Interviewer: The target is the TrmE-type G domain of the tRNA modification GTPase MnmE from Ruthia magnifica subsp. Calyptogena magnifica.

Target sequence: GLNVVIAGKPNAGKSSLLNALTQESSAIVTDIAGTTRDVLKETICVNGMPLNIIDTAGLHDSDDKIEKEGIKRAHFEIERADVVLMVFDAQDDKPDFSILPKNIDDQPLLLIKNKVDLISGAVKKEMINNIVQLSISAKHSKGMELLRKELSDIAG

Starting minibinder sequence: HHHFEDLSDEELEAEIASLRRRLKVLRATASYFQGLLEESGGSGSEEDRLYREILERFFRRFREVRRELEEATGREDEEQARFVREIERFLQ

Folding the sequences together gives this model.
């Protein structure tokens, strides 16, 4: 299936997005390779296509050895992703691209402007300099159809 | 990385289609970061340095994949060549 990685700052709403995607899906599969739980994989079905949704822990600089190992594994998943969802809070001006690993150079990016309800914003799809940006409210499950359609289009 | 001589006609066409899709993505991402740099005034901030680094990486990869496509097809694409010149001038 298609590997979809959710990336963003800790409070961007990544868990709300994951929950919204999984609540409207038929299956969830946890990564059981080894016993490592630094990165969780969940498999959902969107329009008959299996998608592997990889939730990355909050990506940030850390001196903690355990957090550094989780960040390293999250970067590994981003480097192997078929698409990266760059999730950011609508109250911010733009995504925080500093969280991307230095080896990202071939993955499509899909921008997810989340929490638009907090700024009285509309759910919509728009093109920002040739990249798709989706304005959604994951907590309220608004705009999820737009996201599912984009993922289906990327999968092919 | 590739052995186009060993591919059937169908396999070669699939590889060419794949390379074209990758170039479209790489161009779109590079253009996005070019746009961010244009909006910010293009220099000085920590964010500008990051965006420039990302642009340079996607552009480098674009040129690599473009070379593979030219090898597979035996032809150059003028639109791709114009894009390369555009970004080279921008990064100057």
């Amino acid at each position: 299936g298609l590997n979809v990685v959710i990336a963003g700052k800790p409070n961007a709403g990544k868990s709300s997005l994951l929950n919204a995607l999984t609540q409207e899906s038929s299956a969830i599969v946890t990564d059981i390779a080894g016993t490592t739980r630094d990165v969780l994989k969940e498999t959902i079905c969107v329009n008959g296509m299996p998608l592997n949704i990889i939730d990355t822990a909050g990506l940030h600089d850390s001196d903690d050895k355990i957090e550094k190992e989780g960040i390293k594994r999250a970067h590994f998943e981003i480097e192997r992703a078929d698409v990266v969802l760059m999730v950011f809070d609508a109250q911010d001006d733009k995504p925080d691209f500093s969280i991307l690993p230095k080896n990202i150079d071939d993955q499509p990016l899909l921008l997810i402007k989340n929490k638009v309800d907090l700024i009285s914003g509309a759910v919509k799809k728009e093109m920002i300099n040739n990249i798709v940006q989706l304005s959604i409210s994951a907590k309220h499950s608004k705009g999820m159809e737009l996201l599912r359609k984009e993922l289906s289009d990327i999968a092919g | 990385h590739h052995h186009f001589e060993d591919l059937s006609d169908e396999e070669l066409e699939a590889e060419i289609a794949s390379l074209r899709r990758r170039l479209k993505v790489l161009r779109a991402t590079a253009s996005y970061f070019q746009g961010l740099l244009e909006e910010s005034g293009g220099s000085g901030s920590e964010e500008d340095r990051l965006y420039r680094e990302i642009l340079e990486r996607f552009f480098r990869r674009f040129r690599e994949v473009r070379r593979e496509l030219e090898e597979a097809t035996g032809r150059e694409d003028e639109e791709q060549a114009r894009f390369v010149r555009e970004i080279e001038r921008f990064l100057q």

Designer: All structures and outcomes here are computed predictions, with no experimental confirmation.

Interviewer: What does Phe33→Trp/Phe58→Tyr do to the binder?

Designer: Predicted affinity falls sharply, so the start remains the template, the design each round builds on. There, Phe33 in helix 1 rests against the target's Phe97 and Leu109, and Phe58 in helix 2 against its Ile104 and Asp105. The enlarged side chains may not fit, but the variant cannot be placed reliably enough to tell.

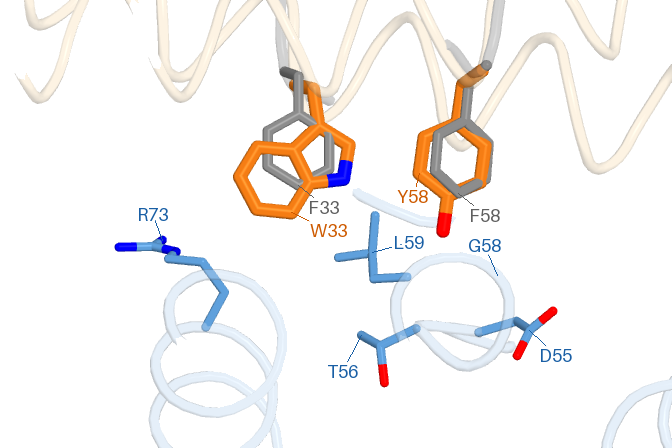
Phe33→Trp/Phe58→Tyr, with the old binder overlaid on the new pose, old side chains gray, new ones orange, and target residues including Asp55, Leu59 and Arg73 blue. In every panel, a dashed line is a polar contact in that particular model; the description keeps to bonds found in a majority of the models.

Interviewer: How about Val25→Asn/Phe58→Thr?

Designer: Predicted affinity rises greatly, and this becomes the template. In helix 1, Val25 touches the target's Pro108; asparagine keeps that contact, adds Gln107 and hydrogen-bonds to the Asp106 backbone. An amide plausibly suits this loop's exposed backbone. Binder Thr58 only grazes target Asp105, which now forms a salt bridge with binder Arg57. This round alone cannot divide the credit.

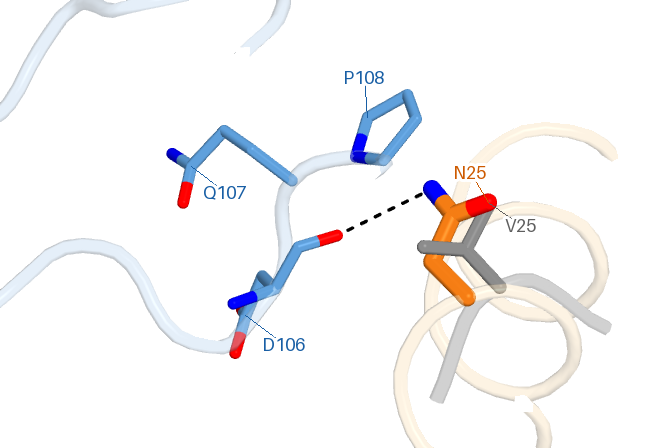
Val25→Asn beside target Asp106, Gln107 and Pro108.

Interviewer: And Arg27→Ser/Thr29→Lys/Arg63→Lys?

Designer: The predicted effect is slightly positive, and all three are carried forward. Thr29 in helix 1 hardly reaches the target's Leu109 and Ile131, whereas lysine lies against Leu109 and hydrogen-bonds to the Asp105 backbone. Its length and polar tip are a plausible cause, since binder positions 27 and 63 make no lasting contact, though it is not tested alone.

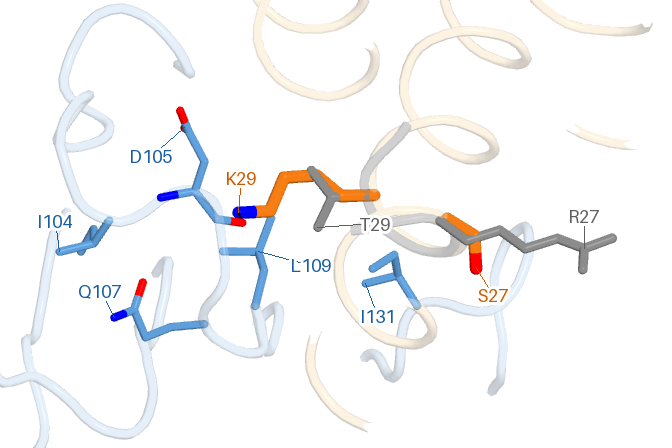
Thr29→Lys/Arg27→Ser, with target residues including Asp105, Leu109 and Ile131.

Interviewer: What follows from Arg22→Asn/Asn25→Trp?

Designer: It underperforms badly in silico, and the template stands. Both helix 1 positions let go of target Asp106: Arg22's salt bridge and Asn25's bond to its backbone disappear. Tryptophan leans on the target's Pro108 and Ile154, and binder Arg21 gains bonds to the target backbone nearby, but these apparently cannot compensate.

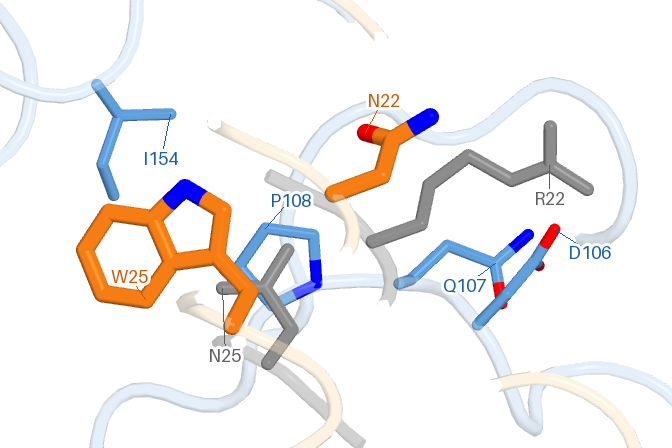
Arg22→Asn/Asn25→Trp, with target Asp106, Gln107, Pro108 and Ile154.

Interviewer: How does Ala28→Tyr/Gly35→Thr/Arg57→Glu fare?

Designer: It is far inferior by the score and is dropped. In helix 1, Tyr28 extends alanine's contact with target Asn130 to Ile131, and Thr35 gains a hydrogen bond to target Asn129. In helix 2, Glu57 bonds to target Asn103 but forfeits arginine's salt bridge to Asp105. A negative charge beside this acidic loop may be costly, although crowding from the other replacements could also matter.

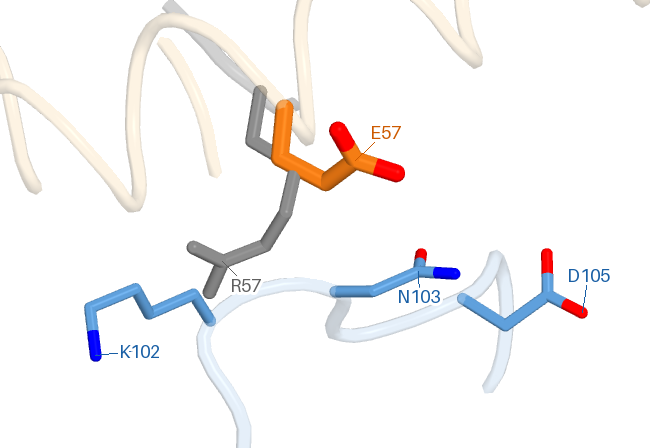
Arg57→Glu near target Lys102, Asn103 and Asp105.

Interviewer: What about Ser31→Tyr/Tyr32→Gln?

Designer: This is expected to reduce affinity greatly, so neither is kept. In the template's first helix, Ser31 only skims the target, but Tyr32 nestles among the target's Phe97, Asn129 and strand residues Leu111, Ile128 and Ile131. Glutamine probably cannot cover that largely hydrophobic patch as a ring does. The variant's placement is uncertain, however, and Tyr31 may contribute.

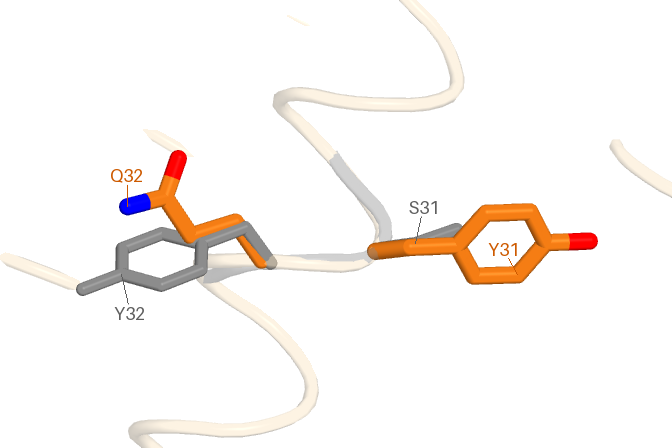
Ser31→Tyr/Tyr32→Gln, with the old binder overlaid on the new pose and no target residue near enough to draw.

Interviewer: What happens with Gly42→Met/Glu46→Pro?

Designer: Predicted affinity is about level, and the template stays. Binder position 42 lies in a loop and 46 early in helix 2, where proline is often tolerated. Neither holds onto the target before or after.

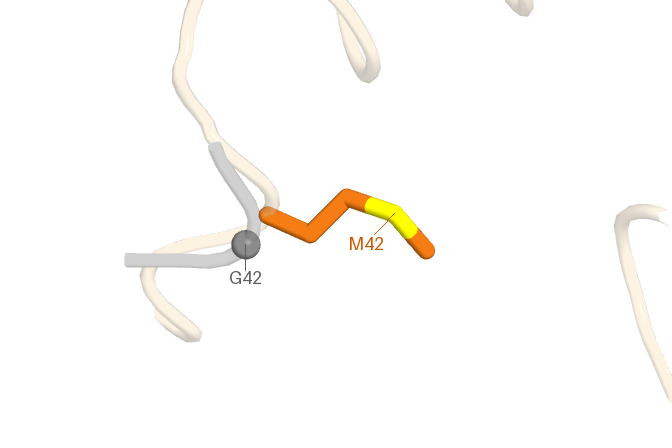
Gly42→Met, with no target residue within drawing range.

Interviewer: And Ser31→His/Leu50→Val?

Designer: The predicted effect is roughly neutral, so neither is adopted. His31 gains a hydrogen bond to target Asn130, while Val50 in helix 2 meets the target's Phe97 and Ser98 just as leucine does. Binder Glu47 loses its salt bridge to target Lys94, so small gains and losses may cancel.

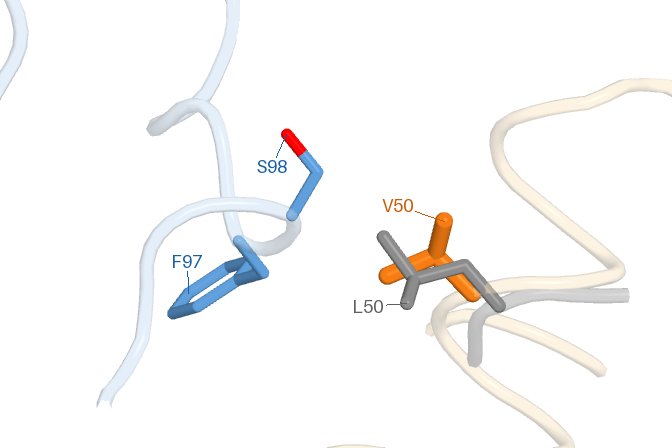
Leu50→Val beside target Phe97 and Ser98.

Interviewer: Where does Asn25→Val/Leu50→His/Ile54→Gly land?

Designer: Predicted affinity falls steeply, leaving the template in place. Val25 still touches the target's Asp106 and Pro108, but its side chain cannot hydrogen-bond. His50 loses leucine's contact with target Phe97, and Gly54 gives up isoleucine's faint one. Glycine may also loosen helix 2, so any of the three could contribute.

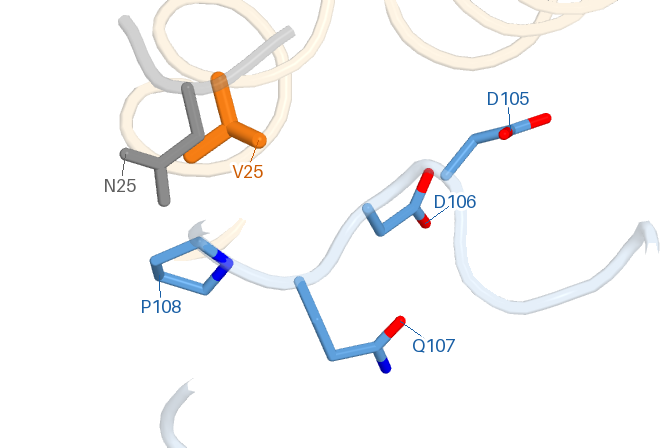
Asn25→Val, with target Asp105, Asp106, Gln107 and Pro108.

Interviewer: What does Ala30→Val/Arg75→Glu do?

Designer: It roughly ties in silico and is set aside. Neither position 30 in helix 1 nor 75 in a loop engages the target. Binder Asn25 loses its bond to the target's Asp106 backbone without evident cost, a caution against resting too much on one modelled hydrogen bond.

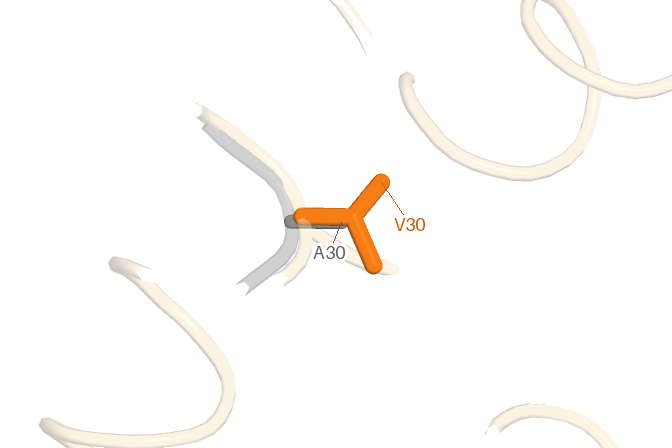
Ala30→Val, with no target residue close enough to show.

Interviewer: What comes of Asn25→His/Tyr32→Val?

Designer: The predicted effect is strongly negative, and the template holds. The variant gives up both the amide facing target Asp106 and the ring among the target's Phe97, Leu111, Ile128 and Ile131. Valine is hydrophobic but may be too short to span that patch. With no dependable pose, the new contacts are unknown, and His25 may share the blame.

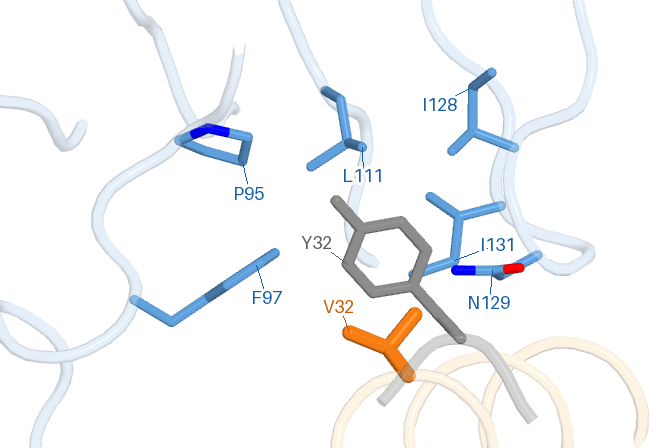
Tyr32→Val, with target residues including Phe97, Leu111, Ile128 and Ile131.

Interviewer: How about Gln34→Arg/Arg66→Ala/Arg75→Glu?

Designer: It is comparable by the score, and the template is unchanged. These binder positions, in helix 1, helix 2 and a loop respectively, have no persistent target contact with either side chain, which may be why their charges can change so freely.

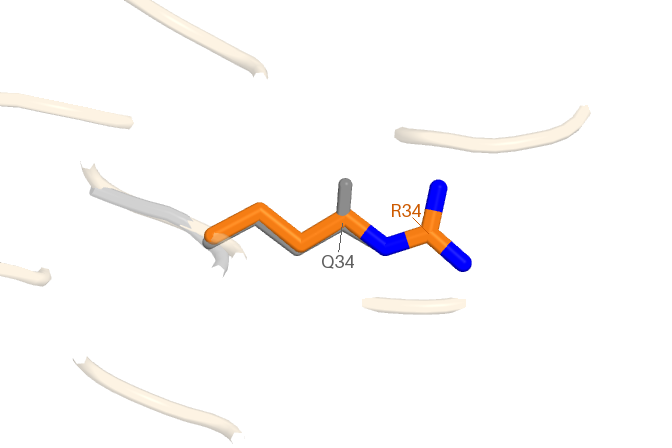
Gln34→Arg, with no target residue near enough to appear.

Interviewer: And Gln34→Arg/Arg57→Gly?

Designer: Predicted affinity falls, so the pair is left behind. Arg34 again stays clear of the target and is tolerated in the previous round, which points toward position 57. Glycine there only brushes the target's Lys102 and Asn103, and the salt bridge to Asp105 is gone. Both replacements of Arg57 thus suggest that its positive charge is useful, though glycine could also weaken the helix.

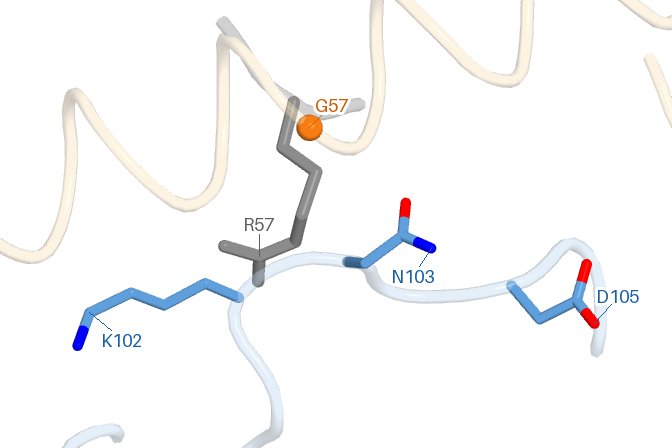
Arg57→Gly near target Lys102, Asn103 and Asp105.

Interviewer: How does Asn25→Met/Glu47→Trp compare?

Designer: It underperforms the template in silico and is not kept. Met25 lies along the target's Asp106, Gln107 and Pro108 without asparagine's hydrogen bond, and binder Arg22 loses its salt bridge to Asp106. In helix 2, Trp47 trades glutamate's salt bridge with target Lys94 for contact with Asp96. Since binder Glu39 picks up that lysine, the looser hold on Asp106 may be the greater loss, but the two effects are not separated.

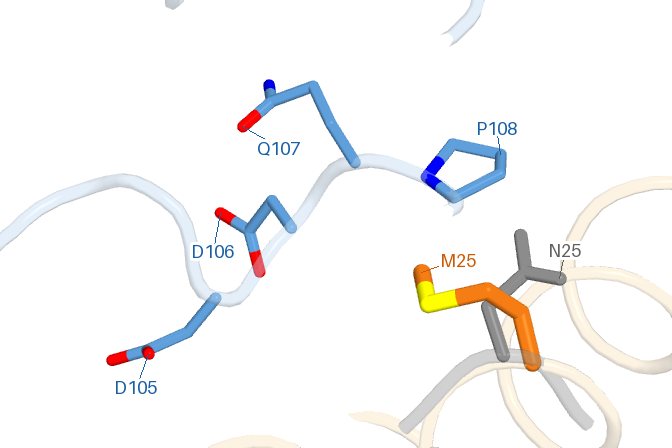
Asn25→Met, with target Asp105, Asp106, Gln107 and Pro108.

Interviewer: What about Ser18→Asp/Arg60→Ala/Val65→Ile?

Designer: Together they are expected to reduce affinity, and none is adopted. Positions 18 in helix 1 and 60 in helix 2 make no lasting target contact before or after, and Ile65 loses only valine's glancing touch on target Asp106. Those contacts do not explain the drop. Binder Arg22 and Asn25 also slacken against the target loop, but the same losses come with Ala30→Val/Arg75→Glu at no apparent cost.

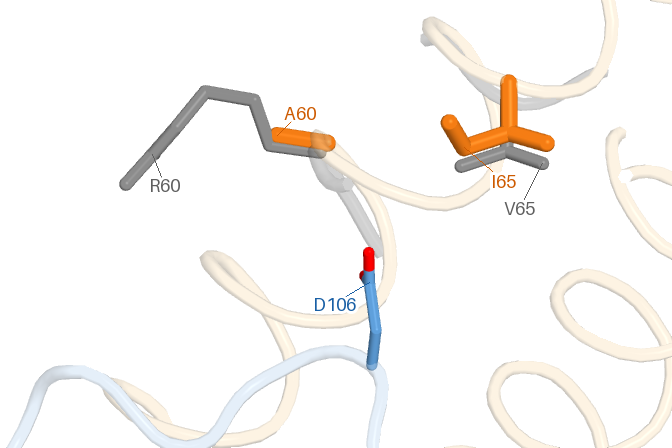
Val65→Ile/Arg60→Ala, with target Asp106.

Interviewer: Where does Tyr51→Glu/Glu53→Tyr come out?

Designer: Predicted affinity hardly moves, so the template remains. In helix 2, Tyr51 only lightly touches the target's Lys94 and Phe97, and glutamate there gains a salt bridge to Lys94. Meanwhile Glu53's salt bridge to target Lys102 disappears, with tyrosine finding no partner. One charge pair may simply offset the other.

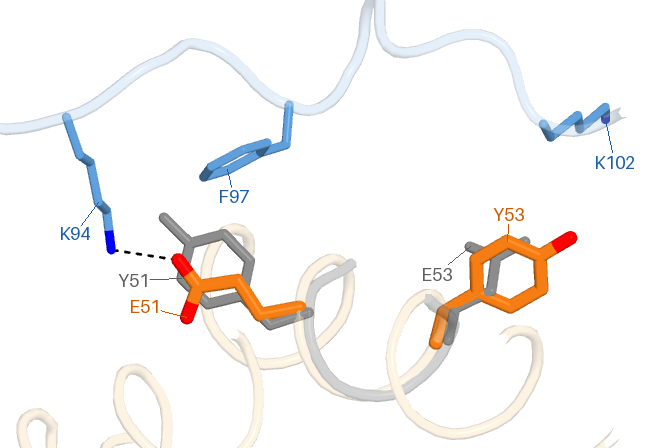
Tyr51→Glu/Glu53→Tyr, with target Lys94, Phe97 and Lys102.

Interviewer: What happens with Gly42→Phe/Thr58→Phe?

Designer: It is slightly superior by the score and becomes the template. Loop position 42 stays off the target either way. Thr58 has no lasting contact, whereas phenylalanine reaches the target's Leu100 and Asp105. Binder Ile54 also settles against Leu100, and binder Arg57 hydrogen-bonds to the target's Pro101 backbone, so fuller packing along helix 2 is the likely cause. Because this restores the starting Phe58, it also suggests that the large gain from Val25→Asn/Phe58→Thr comes from the asparagine.

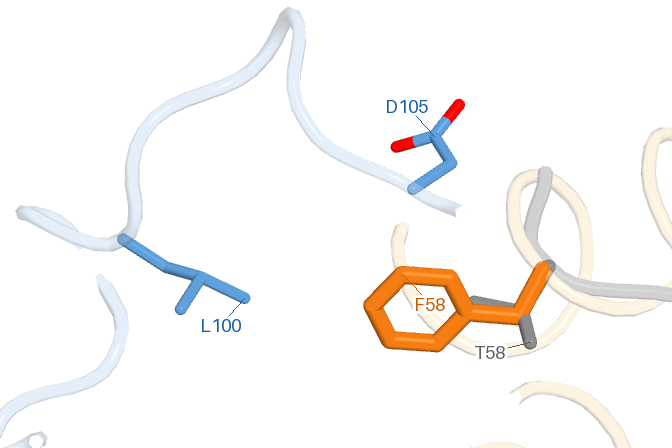
Thr58→Phe beside target Leu100 and Asp105.

Interviewer: Which design is best overall?

Designer: This last template, which far outperforms the start in silico and has a confidently predicted interface. It carries Val25→Asn/Arg27→Ser/Thr29→Lys/Gly42→Phe/Arg63→Lys.

Final minibinder sequence: HHHFEDLSDEELEAEIASLRRRLKNLSAKASYFQGLLEESGFSGSEEDRLYREILERFFRRFKEVRRELEEATGREDEEQARFVREIERFLQ

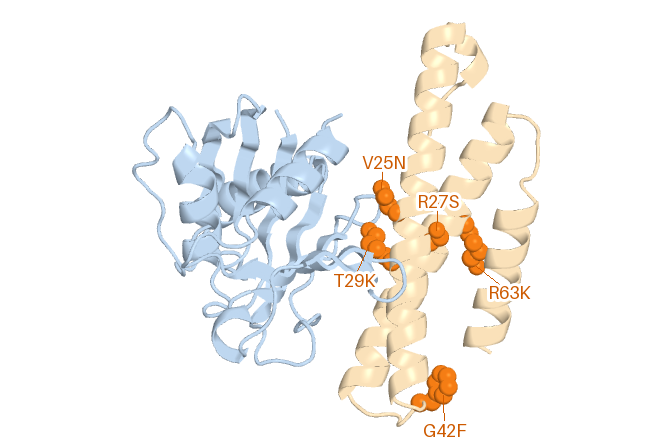
The whole final complex, with the target pale blue, the binder pale orange and side chains that differ from the start as orange spheres.

Interviewer: So what does this target want from a binder?

Designer: The predictions favor hydrophobic packing around the target's Phe97 and nearby strands, together with polar and positive partners for its Asp105 and Asp106 loop. Binder Tyr32 covers the hydrophobic patch, supported by Phe33, Leu36 and an aliphatic residue at 50, where leucine or valine appears to serve. At the acidic loop, the favored binder residues are asparagine at 25, lysine at 29 and arginines at 22, 57 and 61, with phenylalanine at 58 reaching target Leu100.

Variants fare worse when they remove the ring at binder position 32, put a hydrophobic or bulkier residue at 25, take the positive charge from 22 or 57, or enlarge 33 and 58 together. These replacements all come in combinations, so each individual preference is an inference. Binder positions away from the interface, such as 30, 34, 42 and 75, appear tolerant and offer little predicted gain.